# Binder swaps against cadherin-related family member 2

The target is the cadherin domain of human cadherin-related family member 2.

Target sequence: AQVNFTGYVDEHASPRIPIDDLTMVVYDPDKGSNGTFLLSLGGPDAEAFSVSPERAVGSASVQVLVRVSALVDYERQTAMAVQVVATDSVSQNFSVAMVTIHLRDINDHRPTF

Starting minibinder: GPLSPEARRLLEELRRLLREDFPNAVLEGAGAVFAAPDGTAVLFLFSTESGTAEELREAIRRVREIAREARRRAQ

Here is the predicted structure of the unmutated complex.
């Protein structure tokens, strides 16, 4: 079985704008690390985004945020792909969520002259 | 290290619970990834090779809570 998640963002969205319609949570019950885990991004479009928080204890709600507005460009690509990776700080056990981020063409929502 | 008999039983219970309520879950030795019925991405980090019974009981409790909440929202 394969699990893919989706979210949405306007092209050229400002840095730190979260990806819409993406609800994500991580749980780390590992007592050896006191439940401390790290969050990072992989995948082909990882450089355009960031993850928040980058470090947490026990559990966390996770957001993917725009990092580089210029790379979020509907004319270049209508969808972008990242991997959200959670890694236990001691055991190095990890889980990976595959996320497709659909870009919205904001010019479709504005009047033109 | 090897799992205690209780931890092994709890791991099997966790696997059954995930298969029943989240049939598309990815279960690996390092954890699990699944979608709740409301679309929430859930990532668990745990070790199936060295997890304690206490850790596995907590994981089972959380999966049950998520499944119960998701069924409530689907109504």
């Amino acid at each position: 079985a394969q699990v893919n998640f989706t979210g949405y963002v306007d092209e050229h969205a400002s840095p730190r704008i979260p990806i819409d319609d993406l609800t994500m949570v991580v749980y780390d019950p590992d007592k050896g690390s006191n439940g401390t885990f790290l969050l990072s991004l992989g995948g082909p479009d990882a450089e355009a985004f960031s993850v928040s928080p980058e470090r947490a204890v026990g559990s966390a709600s996770v957001q993917v945020l725009v990092r580089v507005s210029a790379l979020v460009d509907y004319e270049r690509q209508t969808a972008m792909a990242v991997q959200v990776v959670a890694t236990d700080s001691v055991s190095q056990n990890f889980s990976v969520a595959m996320v497709t981020i659909h870009l919205r063409d904001i010019n479709d929502h504005r009047p033109t002259f | 290290g090897p799992l205690s008999p209780e931890a092994r039983r709890l791991l099997e219970e966790l696997r059954r619970l995930l298969r029943e309520d989240f049939p598309n879950a990815v279960l690996e030795g390092a954890g699990a990834v699944f979608a709740a019925p409301d679309g929430t991405a859930v990532l668990f980090l745990f070790s199936t090779e060295s997890g304690t019974a206490e850790e596995l009981r907590e994981a089972i409790r959380r999966v049950r809570e998520i499944a119960r909440e998701a069924r409530r929202r689907a109504q």

All structures and binding effects here are computed predictions, not measurements.

## L45R

Problem: Binder Leu45, on the third strand, nestles against a target patch including Phe37, Ala86 and Phe94. Is L45R predicted to be enhancing, neutral or detrimental for affinity?

Solution: Strongly detrimental, so the start remains the working design. Arginine keeps the backbone hydrogen bond to target Tyr27 but loses Phe37 and other packing partners. Its charge probably suits this partly hydrophobic patch poorly.

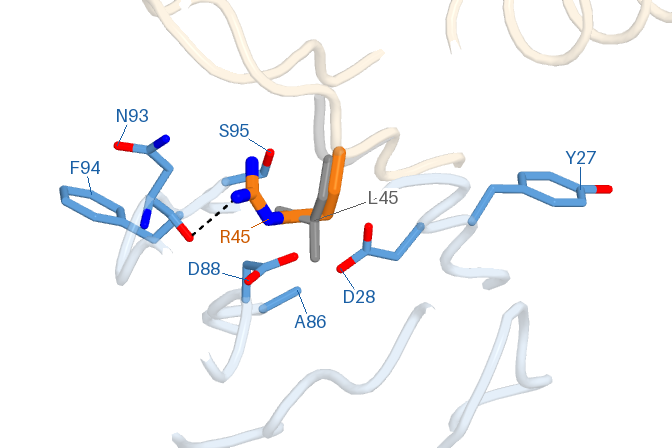
L45R, with the old side chain gray, the new one orange, and target residues including Tyr27, Ala86 and Phe94 blue. These views use one predicted model apiece and draw its polar contacts as dashes; the description keeps to bonds found in a majority of the models.

## A30D

Problem: Binder Ala30, in a loop, rests against target Asn93 and Phe94. A30D would impair predicted recognition. True?

Solution: Not true; it stays steady, and the swap is dropped. Aspartate keeps both neighbours and adds a backbone hydrogen bond with Phe94, apparently too little to matter.

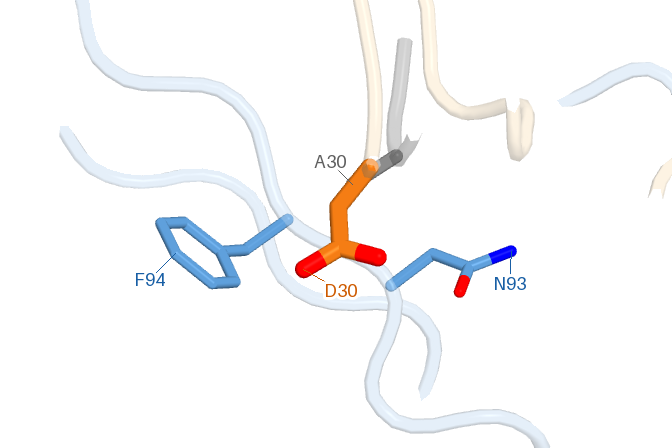
A30D beside target Asn93 and Phe94.

## N24F and A30H

Problem: Binder loop residue Asn24 grazes target Ala1 and Val3, while Ala30 meets target Asn93 and Phe94. Is the N24F/A30H candidate predicted to bind worse than the working design?

Solution: No, better, and both swaps are kept. Phenylalanine only brushes Val3, while histidine hydrogen-bonds to Phe94's backbone through both backbone and side chain. That may anchor the loop, though neither swap is tested alone.

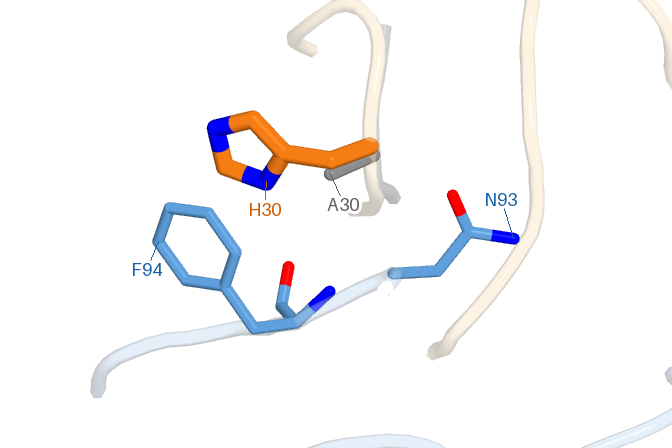
A30H beside target Asn93 and Phe94.

## I66Y

Problem: Binder Ile66, on the second helix, just reaches target Tyr27. Is I66Y enhancing, neutral or detrimental for modelled affinity?

Solution: Neutral, so isoleucine stays. Tyrosine hydrogen-bonds to Tyr27, but binder Glu55 loses contacts with target Asp30 and Lys31, possibly cancelling the benefit.

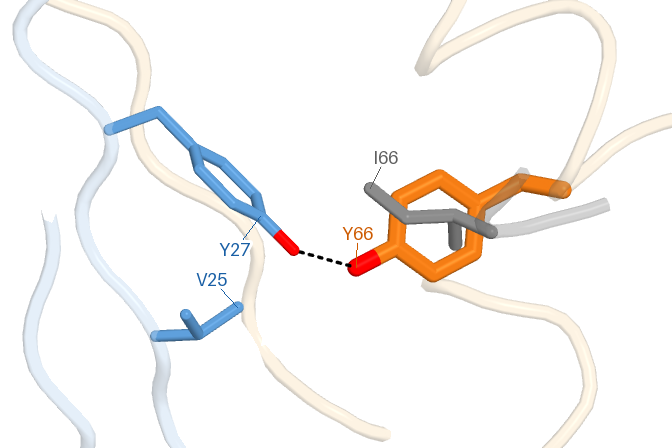
I66Y near target Val25 and Tyr27.

## V42H and L45I

Problem: On the binder's third strand, Val42 touches target Val25 and Tyr27, and Leu45 fills the target's Phe37 patch. V42H with L45I would impair recognition. True?

Solution: Not true; predicted recognition holds, and the pair is set aside. Histidine hydrogen-bonds to Tyr27, while isoleucine and binder His30 both lose target Phe94. Gains and losses may balance.

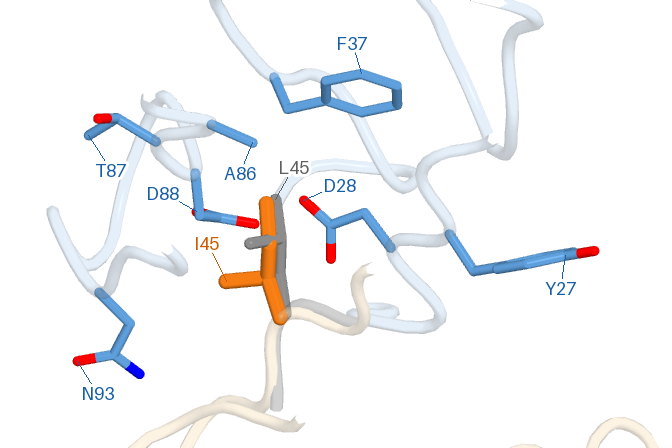
L45I in the paired candidate, with target Tyr27, Phe37 and Ala86.

## L45I

Problem: Binder Leu45 reaches target Phe37, Ala86 and Phe94, among others. Is L45I alone expected to bind worse than the working design?

Solution: No, they're comparable, and leucine stays. Isoleucine gives up target Asp88, Phe94 and Ser95 but holds Phe37 and Ala86, suggesting that this hydrophobic contact is the important part.

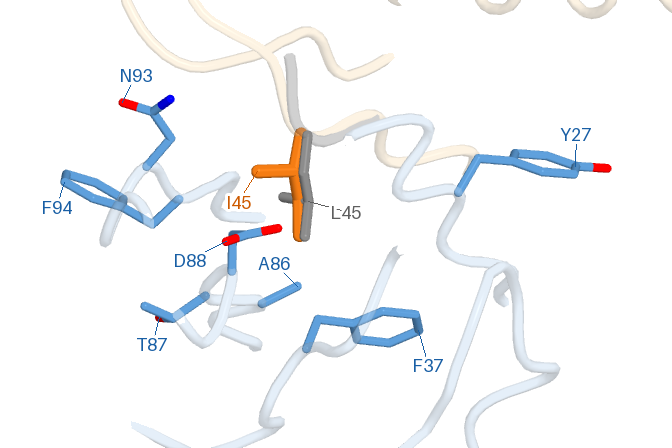
L45I alone, with target Phe37, Ala86 and Phe94.

## V42H

Problem: Binder Val42 lies against target Val25 and Tyr27. Is V42H alone enhancing, neutral or detrimental for predicted affinity?

Solution: Enhancing, and it joins the working design. Histidine touches only Val25, without the Tyr27 hydrogen bond seen alongside L45I. The contacts don't explain the gain.

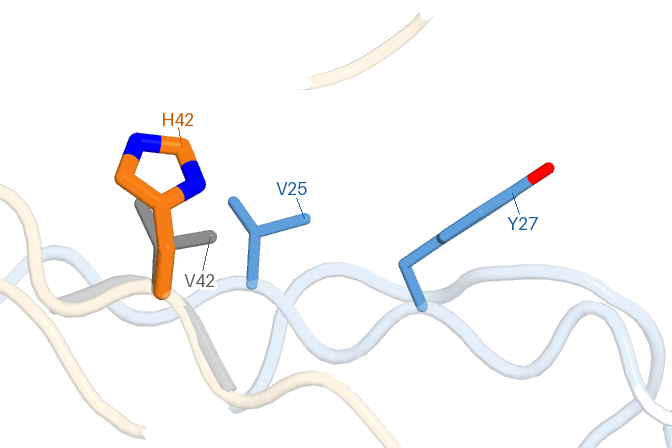
V42H beside target Val25 and Tyr27.

## V26I and F44N

Problem: Binder Val26, on the first strand, skims target Ala1 and Val3; binder Phe44, on the third, leans on target Tyr27. V26I with F44N would impair recognition. True?

Solution: True; predicted recognition suffers badly, and both are dropped. The candidate cannot be placed reliably on the target, so its contacts are unknown. Losing aromatic packing against Tyr27 is a plausible cause, but V26I could contribute.

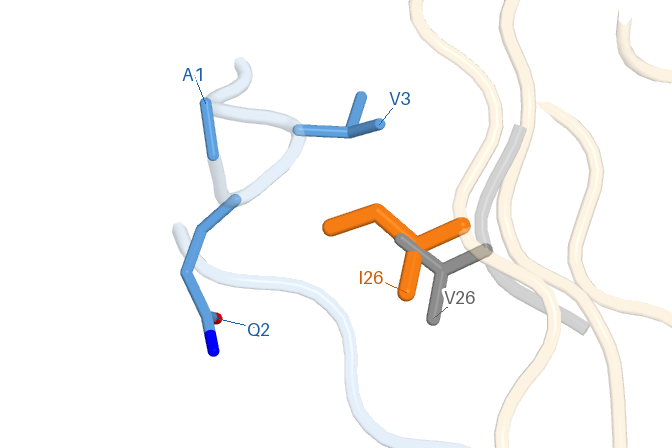
V26I with target Ala1, Gln2 and Val3.

## A32L

Problem: Binder Ala32, on the second strand, hydrogen-bonds through its backbone to target Ser95. Is the A32L candidate predicted to bind worse than the working design?

Solution: No, better, so leucine is carried forward. The Ser95 bond persists, and binder Val26 now settles against target Val3. Leucine adds no target contact itself, so it may help indirectly by steadying the binder's strands.

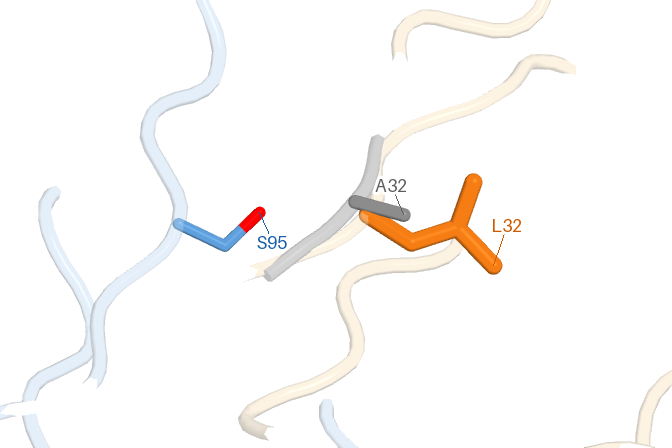
A32L beside target Ser95.

## E28S and H42V

Problem: Binder Glu28, on the first strand, lightly contacts target Ala1, and binder His42 sits against target Val25. Are E28S and H42V together enhancing, neutral or detrimental for computed affinity?

Solution: Detrimental, and neither is kept. Serine has no lasting target contact, while valine touches Val25 and regains target Tyr27. The result fits the earlier preference for histidine, though E28S may share the cost.

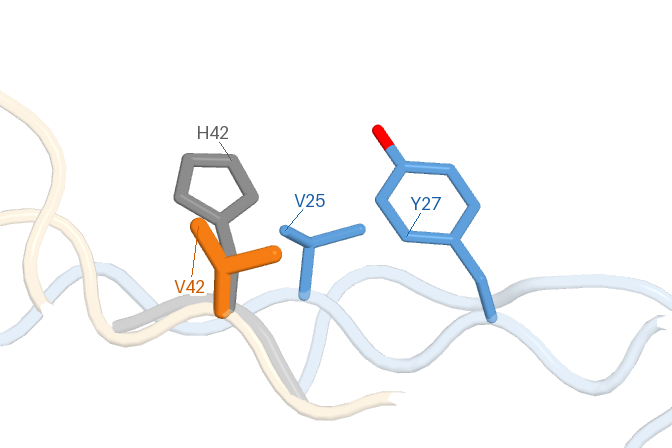
H42V beside target Val25 and Tyr27.

## T40H and A41F

Problem: On the binder's third strand, Thr40 touches target Thr23, while Ala41 tucks against target Phe5 and Met24. T40H with A41F would impair recognition. True?

Solution: True; the predicted loss is large, and the working design stands. Histidine adds target Val25 and phenylalanine adds target Leu22, but binder His30 and Leu32 lose backbone bonds to target Phe94 and Ser95. The combined bulk may push the neighbouring strand out of position.

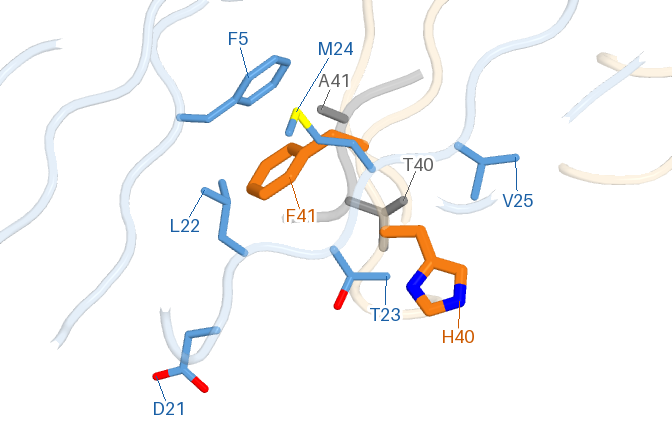
T40H and A41F with target Phe5, Leu22, Thr23, Met24 and Val25.

## E58D

Problem: Binder Glu58, on the second helix, touches and hydrogen-bonds to target Tyr27. Is the E58D candidate expected to bind worse than the working design?

Solution: No, they're comparable, so glutamate stays. The shorter aspartate leaves Tyr27 and forms a salt bridge with target Lys31, seemingly an even trade.

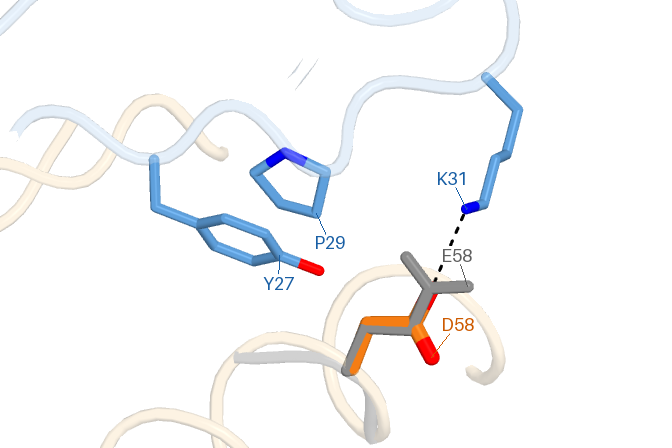
E58D near target Tyr27, Pro29 and Lys31.

## G31Y

Problem: Binder Gly31, on the second strand, makes only glancing contact with target Phe94. Is G31Y enhancing, neutral or detrimental for predicted affinity?

Solution: Severely detrimental, so glycine stays. Tyrosine presses against target Phe94 and Ser95, but binder His30 loses its packing and hydrogen bonds with Phe94. The ring probably crowds a spot where glycine allows a close approach.

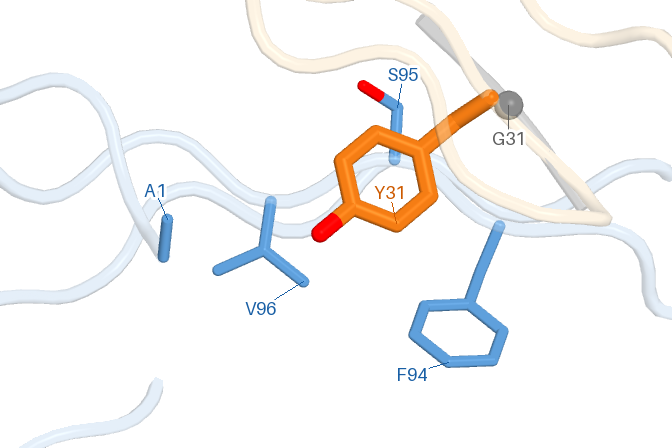
G31Y with target Phe94, Ser95 and Val96.

## L45N and E55K

Problem: Binder Leu45 occupies the target's Phe37 patch, and binder Glu55, on the second helix, sits near the like-charged target Asp30. L45N with E55K would impair recognition. True?

Solution: True, predicted recognition weakens, and both are discarded. Lysine forms a salt bridge with Asp30; asparagine hydrogen-bonds to target Ser95 but loses Phe37. Lost hydrophobic packing may outweigh the polar gains, although the swaps aren't tested separately.

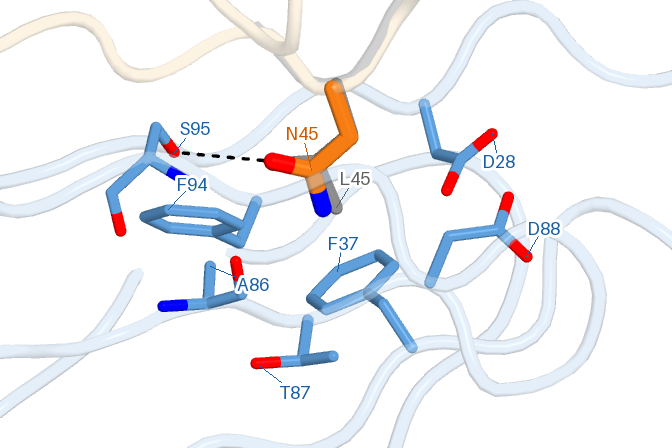
L45N with target Phe37, Ala86, Phe94 and Ser95.

## S47L and A59W

Problem: Binder Ser47, in a loop, brushes target Asn93, and binder Ala59, on the second helix, grazes target Tyr27. Is the S47L/A59W candidate predicted to bind worse than the working design?

Solution: Yes, far worse, and neither swap stays. Leucine meets target Pro29 and bonds through its backbone to Asn93, while tryptophan hardly reaches Pro29. Binder His30 loses its backbone pairing with target Phe94, suggesting that the larger side chains shift the binder.

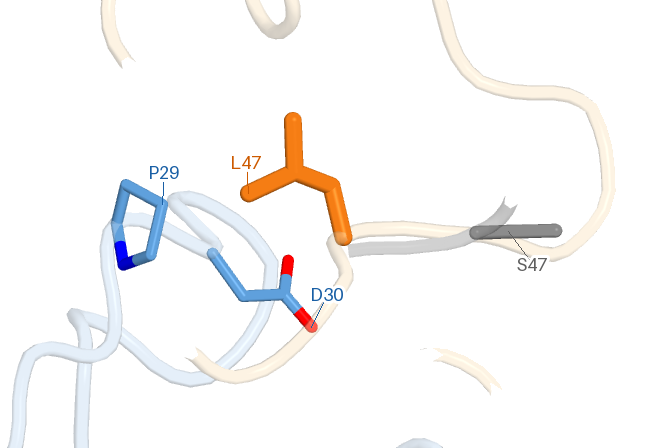
S47L near target Pro29 and Asp30, with the old binder laid onto the new pose.

## N24F, A30H, A32L and V42H together

The best design carries these four swaps and is predicted to bind far better than the start, with a confidently modelled interface.

Final sequence: GPLSPEARRLLEELRRLLREDFPFAVLEGHGLVFAAPDGTAHLFLFSTESGTAEELREAIRRVREIAREARRRAQ

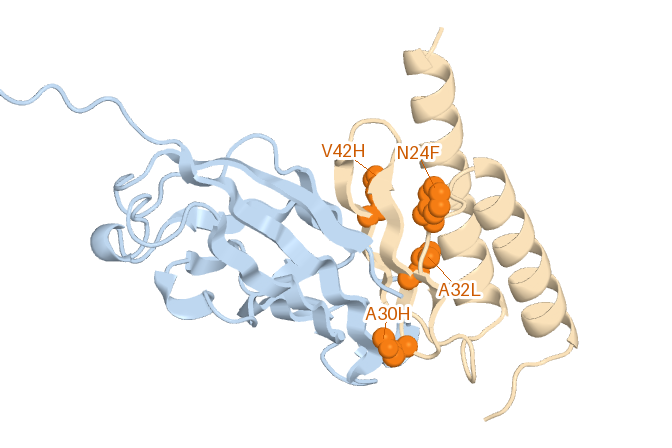
The final complex, with the target pale blue, the binder pale orange and the changed side chains as orange spheres.

## What this target wants

The predictions favor a binder strand that pairs with the target's, with binder Ala41, Leu43 and Leu45 making backbone hydrogen bonds along target Thr23, Val25 and Tyr27. Binder position 45 does best with a hydrophobic side chain, leucine or isoleucine, reaching target Phe37. Histidine is preferred over valine at binder position 42, at least alongside Leu45, and binder Phe44 is probably worth keeping against target Tyr27.

Near target Phe94 and Ser95, the favored binder run is His30, Gly31 and Leu32, though His30's benefit appears only in a pair with N24F. The helix swaps at binder positions 58 and 66 make little predicted difference.

The predictions argue against charged or polar residues at binder position 45, a large ring at 31, and bulky pairs at 40 and 41 or 47 and 59. Each of those candidates makes new contacts while giving up existing ones that appear to matter more.